Q: The target is aminodeoxychorismate lyase from Hydrogenimonas, with this sequence: MLFETIRIHNGSIQHLSYHQARFDSSRAALFPDEAKDIDLASIIHPPTGSGILKCRIRYGREVTDIDYSPYIPREIRRLKIVHSSIGYAHKFSDRRELDELFEKRGDADEILIVRDGFVTDTSIANIAFFNGRTWVTPKRPLLRGTTRERLIRSGFLVPRDIRVDEIRGFDRFALLNAMIGFEPVESGIITE

The starting binder is: MEDIYDKQYDKLLAAFNEETGENLEKFADIMETYGNEIFLELSDLDDLEEVAEVIKKYGLEKLQ

Co-folded model of the target and the binder:
């Protein structure tokens, strides 16, 4: 069971083509020989109205559930580094391993997962770092986020392997996912 | 499927050039010429008609 999280802004579906591509890619990888294409545009019917909604699509071989809920942003400033060999290459509904890592955050707002000495993701977002000229993002994230893909394709983000010991050399960091877009973290702190 | 994304940025660039009078060759040239902030806003657009609003916000409309 997998899911997509899609931003609805004032009744408008944001960046649907990137979600469609990930939906197709995950189904092709996990359910080879699945015959039916599913067009997400034909099944998403967002409520009219102003504001930001989170559209969650649960799926496997078929789409099993679509729901809409208000988006409530979290303030994230402090990240705690956590070392793990976790894999999360597809957006599985089963987040137990990610949730267990998240509980190791202590007083921090989130974790920064380091795998084999390289920076990957937080529990809920990809990460990017500003080197004074360009935003760089881990070349090998846990999850290939749709916002990450979009910003790499535009030329805004440069994918690069980032060692954990390089973090102190960057000016600032940003978090990115479908709901927050690209958000530089003001006065952000990353600790051991 | 990857060609669809490349065509989207070509369309955004075409709209940008039309609204500004520029002749930029690549979407990424916008970032080099005008900086990260406007580039991020343009790259976030789904609707080509919104390009004109962003151009107006940054004062980059072509002169009459």
């Amino acid at each position: 069971m997998l899911f997509e999280t899609i931003r609805i802004h004032n009744g408008s579906i944001q960046h649907l083509s990137y979600h469609q591509a990930r939906f197709d890619s995950s189904r092709a990888a996990l359910f080879p020989d699945e015959a039916k294409d599913i067009d997400l545009a034909s099944i998403i019917h967002p409520p009219t109205g102003s504001g930001i909604l989170k559209c969650r699509i649960r799926y496997g071989r078929e789409v099993t559930d679509i729901d809409y809920s208000p988006y409530i942003p979290r303030e994230i400033r402090r990240l705690k580094i956590v070392h793990s060999s976790i894999g999360y290459a597809h957006k599985f509904s089963d987040r137990r391993e990610l949730d267990e890592l998240f509980e190791k955050r202590g007083d921090a707002d989130e974790i920064l997962i380091v795998r084999d000495g390289f920076v990957t993701d937080t529990s809920i977002a990809n990460i990017a770092f500003f080197n004074g000229r360009t935003w760089v993002t881990p070349k090998r994230p846990l999850l290939r986020g749709t916002t990450r893909e979009r910003l790499i394709r535009s030329g805004f983000l440069v994918p690069r392997d980032i060692r954990v010991d390089e973090i102190r050399g960057f000016d600032r960091f940003a978090l990115l996912n479908a709901m927050i877009g690209f958000e530089p973290v003001e006065s952000g702190i990353i600790t051991e | 499927m990857e060609d669809i994304y490349d065509k989207q940025y070509d369309k955004l660039l075409a709209a940008f050039n039309e609204e500004t009078g520029e002749n930029l060759e690549k979407f990424a040239d916008i970032m080099e010429t005008y900086g990260n902030e406007i580039f991020l806003e343009l790259s976030d657009l789904d609707d080509l008609e919104e390009v004109a609003e962003v151009i107006k916000k940054y004062g980059l409309e072509k002169l009459q």

A: Every structure and every effect on binding discussed here comes from computer modelling, not measurement.

Q: My colleague thinks L40M, in the binder's third helix, weakens binding relative to the start. Do the predictions agree?

A: Yes, predicted binding is poorer. The binder has no reliable placement on the target with either leucine or the more flexible methionine, so contacts cannot explain the difference. The start remains the working design.

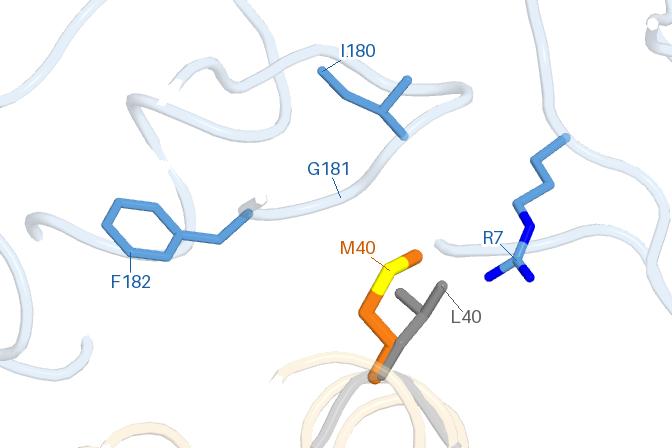
L40M near target Ile180, Gly181 and Phe182, with the old binder overlaid on the new pose, the old side chain in gray, the new in orange and target residues in blue. Only one of the repeated predictions is pictured each time, with dashes for its possible hydrogen bonds; a bond that most other predictions lack is treated as absent in the text.

Q: Does F39L, one position earlier, push affinity up or down?

A: Up, and by a large predicted margin. The binder now takes a definite position, with its Leu39 against Phe156 in a target loop. Leucine keeps the hydrophobic character with less bulk, which may let the helix settle where a rigid ring would not fit. F39L enters the working design.

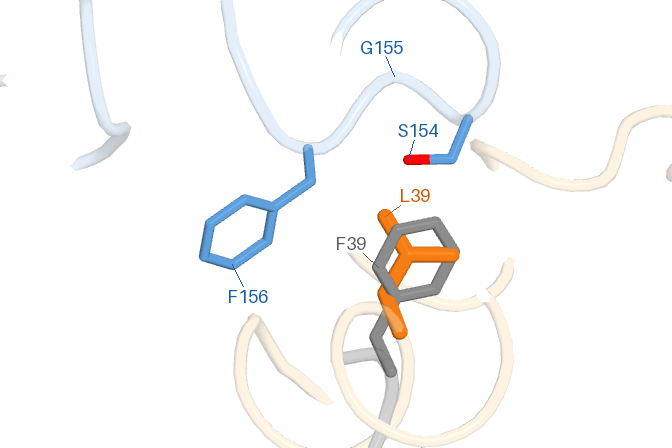
F39L beside target Ser154, Gly155 and Phe156.

Q: Can the Q8F variant out-bind the working design?

A: No, it is predicted to fall far short. Gln8, in the binder's first helix, has no consistent contact with the target, yet with phenylalanine there the whole placement becomes uncertain. No lost contact accounts for this, and Gln8 stays.

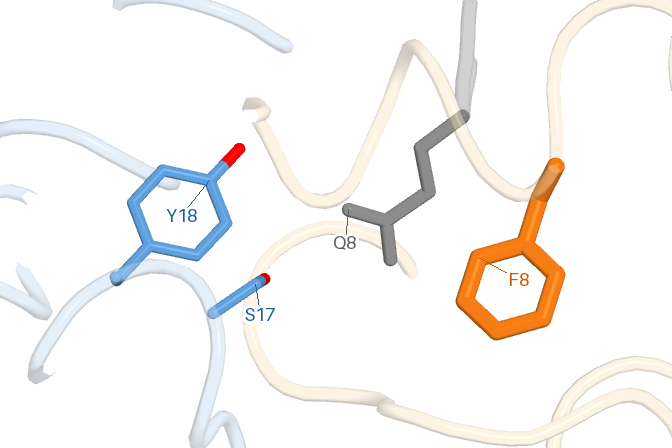
Q8F overlaid on the earlier pose, near target Ser17 and Tyr18.

Q: Does D46E raise, lower or preserve binding?

A: It raises predicted binding and is carried forward. In this binder loop, both aspartate and glutamate rest against target His15 and hydrogen-bond to its backbone. The extra methylene may let the carboxylate make the same bond with less strain.

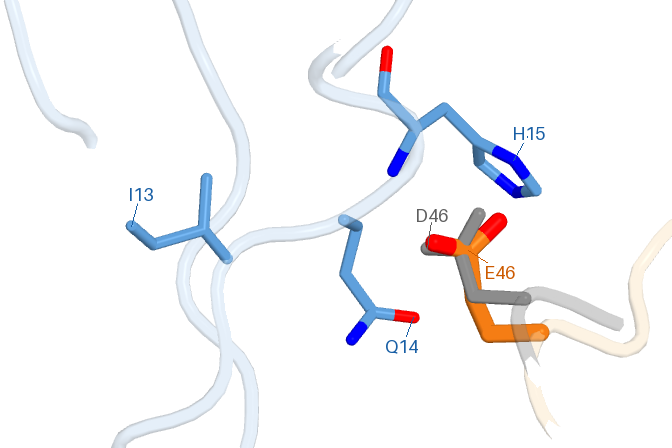
D46E beside target Ile13, Gln14 and His15.

Q: Would you class E18K as affinity-enhancing, affinity-reducing or neutral?

A: Strongly affinity-reducing in the model, which can no longer place the binder with confidence. Glu18, in the binder's first helix, makes no regular contact with the target. Reversing its charge might disturb the binder's own fold or its longer-range electrostatics, but that is conjecture. Glu18 is retained.

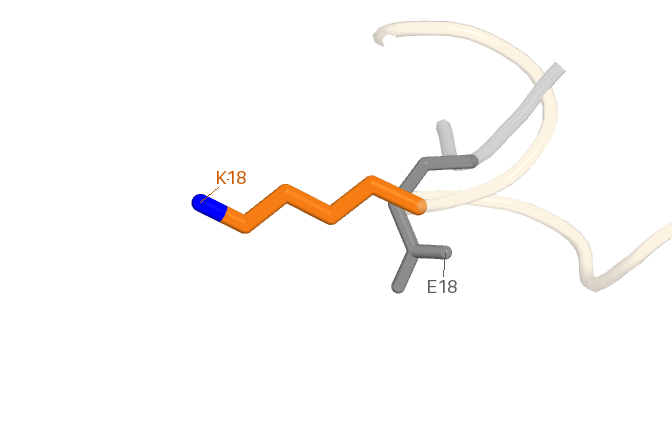
E18K overlaid on the earlier pose, with no target residue close enough to show.

Q: Is my colleague right to expect weaker binding from D3L?

A: Yes, much weaker, according to the prediction. Asp3, in the binder's opening loop, only grazes target Arg153, but leucine leaves the complex without a dependable arrangement. An acid may help near that arginine even without close contact, so the mutation's cost could be electrostatic. Asp3 stays.

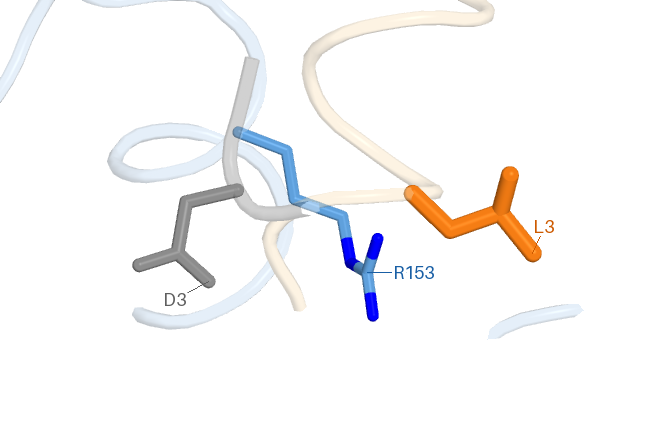
D3L overlaid on the earlier pose, near target Arg153.

Q: Which way does Y9F move affinity?

A: Upward, in the prediction. Tyr9, in the binder's first helix, lies against Arg153 and Ser154 on a target helix and hydrogen-bonds to the backbone of Arg150. Phenylalanine keeps the packing and gives up the bond. The ring seems to be what counts, and the hydroxyl may not repay the cost of shedding its water. Phe9 joins the working design.

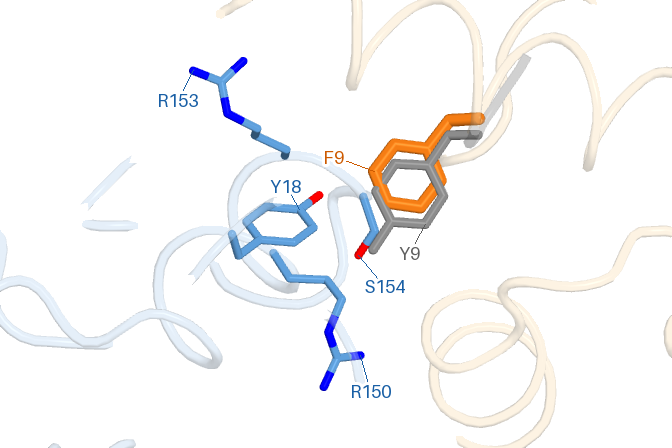
Y9F among target Tyr18, Arg150, Arg153 and Ser154.

Q: Can A28L/L40Y beat the working design?

A: No, its computed binding is far poorer, with no clear docking position. Ala28, in the binder's second helix, just brushes target Ser154 and Gly155, while its Leu40 nestles against a hydrophobic patch of target Leu151, Phe156 and Phe182. Both replacements add bulk and either could crowd the interface, so the blame cannot be assigned. Neither is kept.

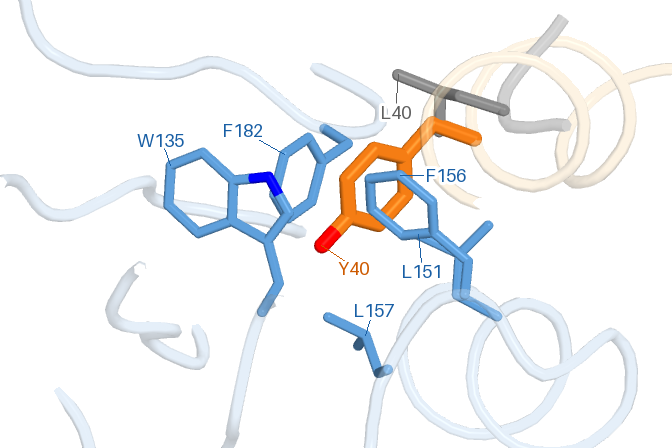
L40Y overlaid on the earlier pose, near target Trp135, Leu151, Phe156 and Phe182.

Q: Is binding raised, lowered or preserved by L40V?

A: Sharply lowered, the model suggests. Valine still touches target Leu151, Phe156 and Phe182. The binder even gains hydrogen bonds from Ser43 to target Arg150 and from Glu46 to target His15, along with packing of Glu46 on target Gln14. Shorter, beta-branched valine probably fills the patch less well and is less suited to a helix. With methionine also faring worse earlier, leucine's particular shape seems to matter, and it stays.

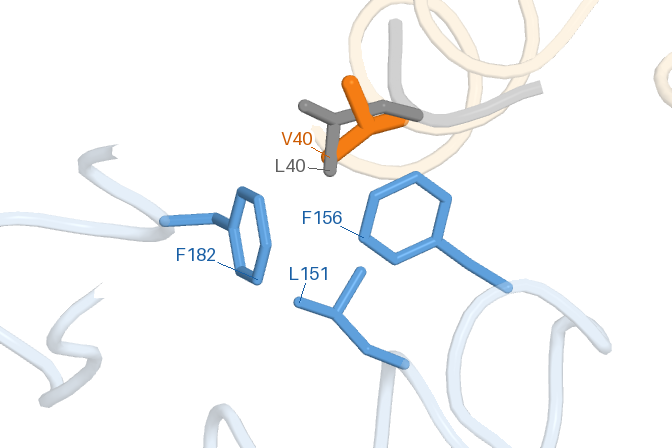
L40V against target Leu151, Phe156 and Phe182.

Q: How would you classify the effect of F9I/F27V on affinity?

A: As a large predicted reduction, and the pair is dropped. The binder's Phe9 covers target Arg153 and Ser154, and Phe27, in its second helix, also leans on Ser154. With both rings replaced by smaller branched side chains, no convincing pose remains. Lost packing is plausible, though this variant cannot say which ring matters more.

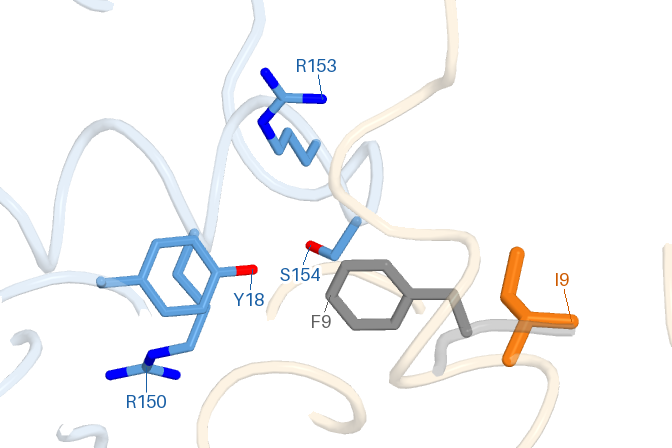
F9I overlaid on the earlier pose, near target Tyr18, Arg150, Arg153 and Ser154.

Q: My colleague suspects E2L binds more poorly than the working design. Is that so?

A: No, predicted binding is comparable. At this position in the binder's opening loop, glutamate and leucine both lie against target Arg153, so the contact apparently does not depend on charge. The working design keeps Glu2.

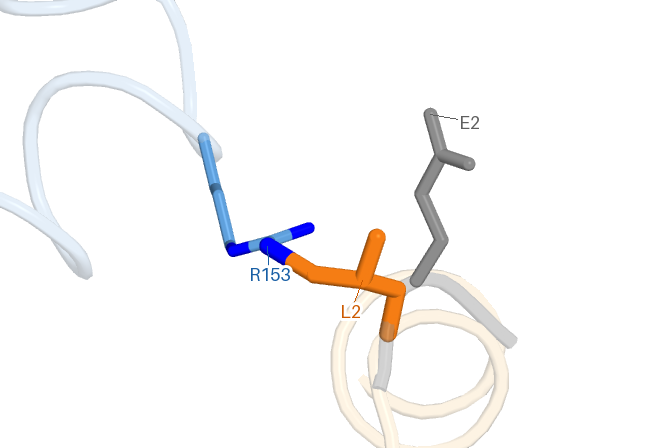
E2L next to target Arg153.

Q: Does E46R send affinity up or down?

A: Far down, as modelled. The binder's Glu46 packs against target His15 and bonds to its backbone, whereas arginine loses both interactions and only skims target Ser12 and Gln14. A long, positive hydrogen-bond donor is probably a poor substitute for a carboxylate acceptor here. Glu46 remains.

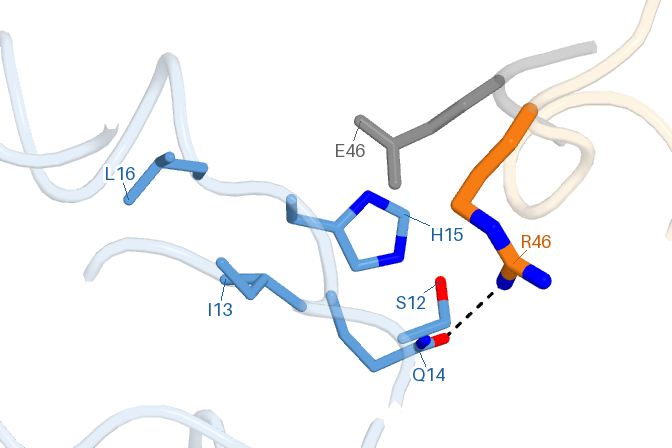
E46R beside target Ser12, Gln14 and His15.

Q: Can F27Y outdo the working design?

A: No, it trails badly in the prediction, and the binder's position becomes doubtful. Its Phe27 sits against target Ser154, and tyrosine adds only a hydroxyl. There may be no room or bonding partner for that group, which echoes the preference for the plain ring at binder position 9. Phe27 is retained.

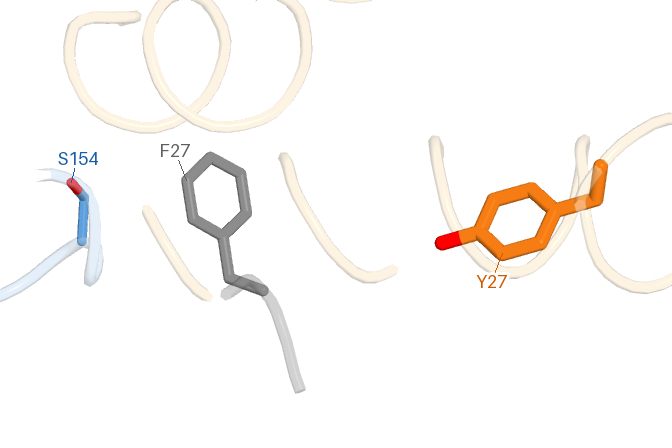
F27Y overlaid on the earlier pose, near target Ser154.

Q: What does E46N do to binding: raise, lower or preserve it?

A: It greatly lowers predicted binding. The binder's Glu46 holds target His15, while the asparagine variant finds no trustworthy pose. Length alone is an unlikely explanation, since the similarly sized aspartate makes the His15 contacts. Taken with arginine, this points to a preference for negative charge, so Glu46 stays.

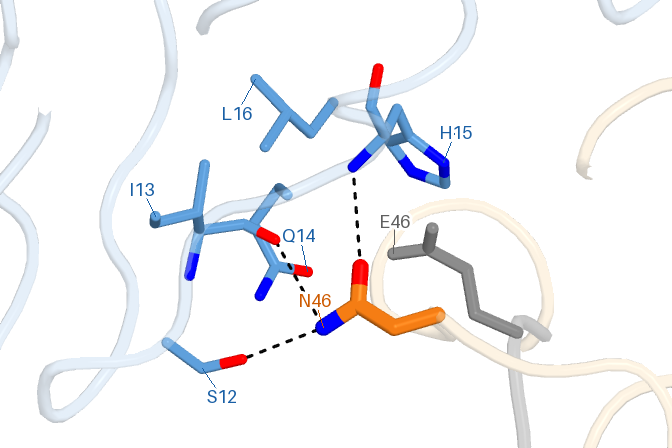
E46N near target Ile13, Gln14 and His15.

Q: Is M1D affinity-enhancing, affinity-reducing or neutral?

A: Heavily affinity-reducing, by computation, and it is set aside. The binder's Met1 rests on Ala21 in a target helix, and with aspartate the docking is unresolved. A short, charged side chain presumably cannot replace that nonpolar contact, and it adds another acid to an already acidic tip.

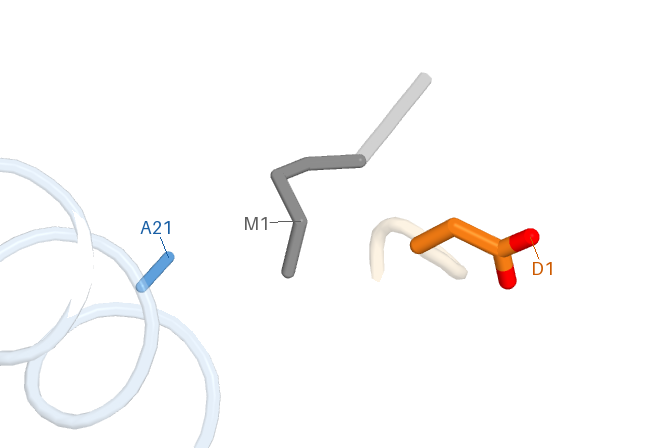
M1D overlaid on the earlier pose, near target Ala21.

Q: Is it true, as my colleague thinks, that Y5D/M31K weakens binding?

A: No, it is predicted to bind more strongly. In the binder's opening loop, Tyr5 packs against target Tyr18 and Arg153. Asp5 makes no lasting contact, but its neighbour Ile4 takes over on both residues and also reaches target Ala21. In the binder's second helix, Met31 lies on target Phe156, whereas Lys31 hydrogen-bonds to target Thr134 and the backbone of Gly155. Lysine's long arm and amino tip appear well matched to these loops, but this variant cannot separate the two mutations. Both enter the working design.

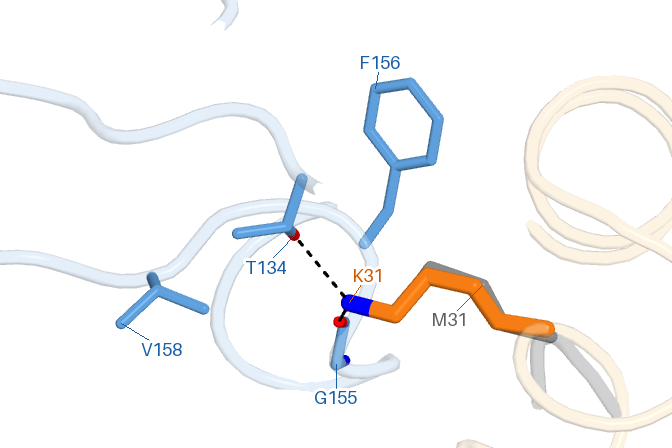
M31K among target Thr134, Gly155, Phe156 and Val158.

Q: Does D5Y/L45A shift affinity up or down?

A: Neither direction, the predictions suggest. The binder's restored Tyr5 packs against target Ser17, Tyr18, Ala21 and Arg153 and bonds to the Ser17 backbone, while its Ile4 loses its contacts. The two seem to be alternative ways of covering one surface. Binder loop position 45 stays clear of the target as either leucine or alanine, though Glu46 gains contact with target Gln14. The tie hints that Lys31 supplies the preceding gain, but L45A prevents a clean comparison. The working design is unchanged.

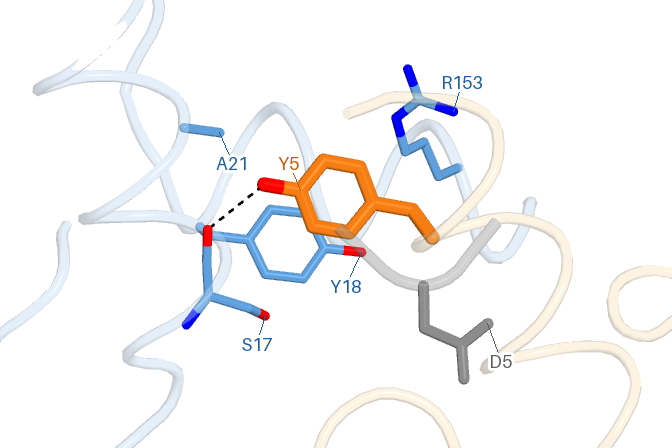
D5Y beside target Ser17, Tyr18, Ala21 and Arg153.

Q: Can the N36L variant out-bind the working design?

A: No, the prediction is about a tie. Asn36, in the binder's third helix, hydrogen-bonds to the backbone of target Arg133. Leucine instead packs against target Phe130 and Phe156, and the binder's Lys31 loses its bond to target Thr134. The new hydrophobic contact seems roughly to offset the lost polar ones. Asn36 stays.

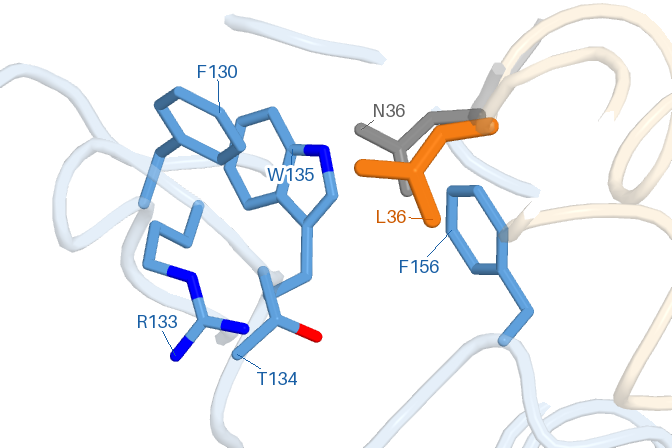
N36L among target Phe130, Arg133, Thr134 and Phe156.

Q: Which design comes out best overall?

A: The one carrying Y5D/Y9F/M31K/F39L/D46E, which has a confidently modelled interface and far better predicted binding than the start. Its sequence is: MEDIDDKQFDKLLAAFNEETGENLEKFADIKETYGNEILLELSDLEDLEEVAEVIKKYGLEKLQ

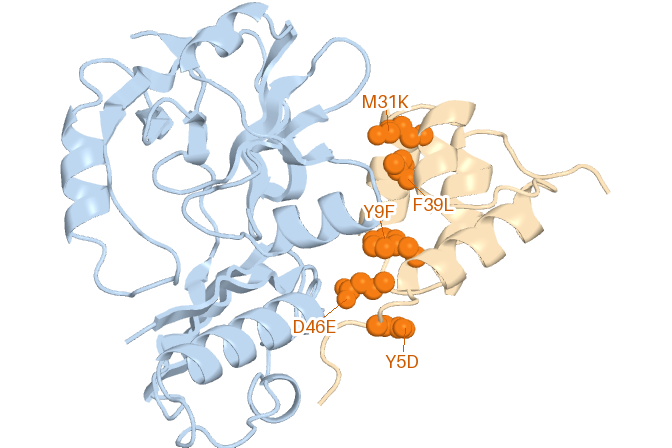
The whole final complex, with the target in pale blue, the binder in pale orange and side chains that differ from the start as orange spheres.

Q: What does this target want from a binder?

A: The predictions favor a closely fitted hydrophobic center. Binder Leu39 and Leu40 cover target Phe156, with Leu40 also reaching Leu151 and Phe182. Binder Phe9 and Phe27 flank target Ser154, with Phe9 also lying against Arg153.

Around that center they favor acids and hydrogen bonds. Binder position 46 does best with glutamate, facing target His15. Binder Asp44 bonds to the same histidine and forms a salt bridge with target Arg150, Asp6 pairs with target Arg153, and Ser43 bonds to target Arg150 and Ser154, although no variant tests those three binder positions. Binder Lys31 suits the target loops at Thr134 and Gly155. There is freedom at binder positions 2 and 36, and either Ile4 or Tyr5 can cover target Tyr18 and Ala21.

The predictions argue against phenylalanine at binder position 39, replacing Leu40, hydroxyls on the rings at 9 and 27, shrinking both rings together, and losing the negative charge at 46. They also disfavor M1D, D3L, Q8F and E18K. The last two are a reminder that a residue with no steady target contact is not necessarily free to change.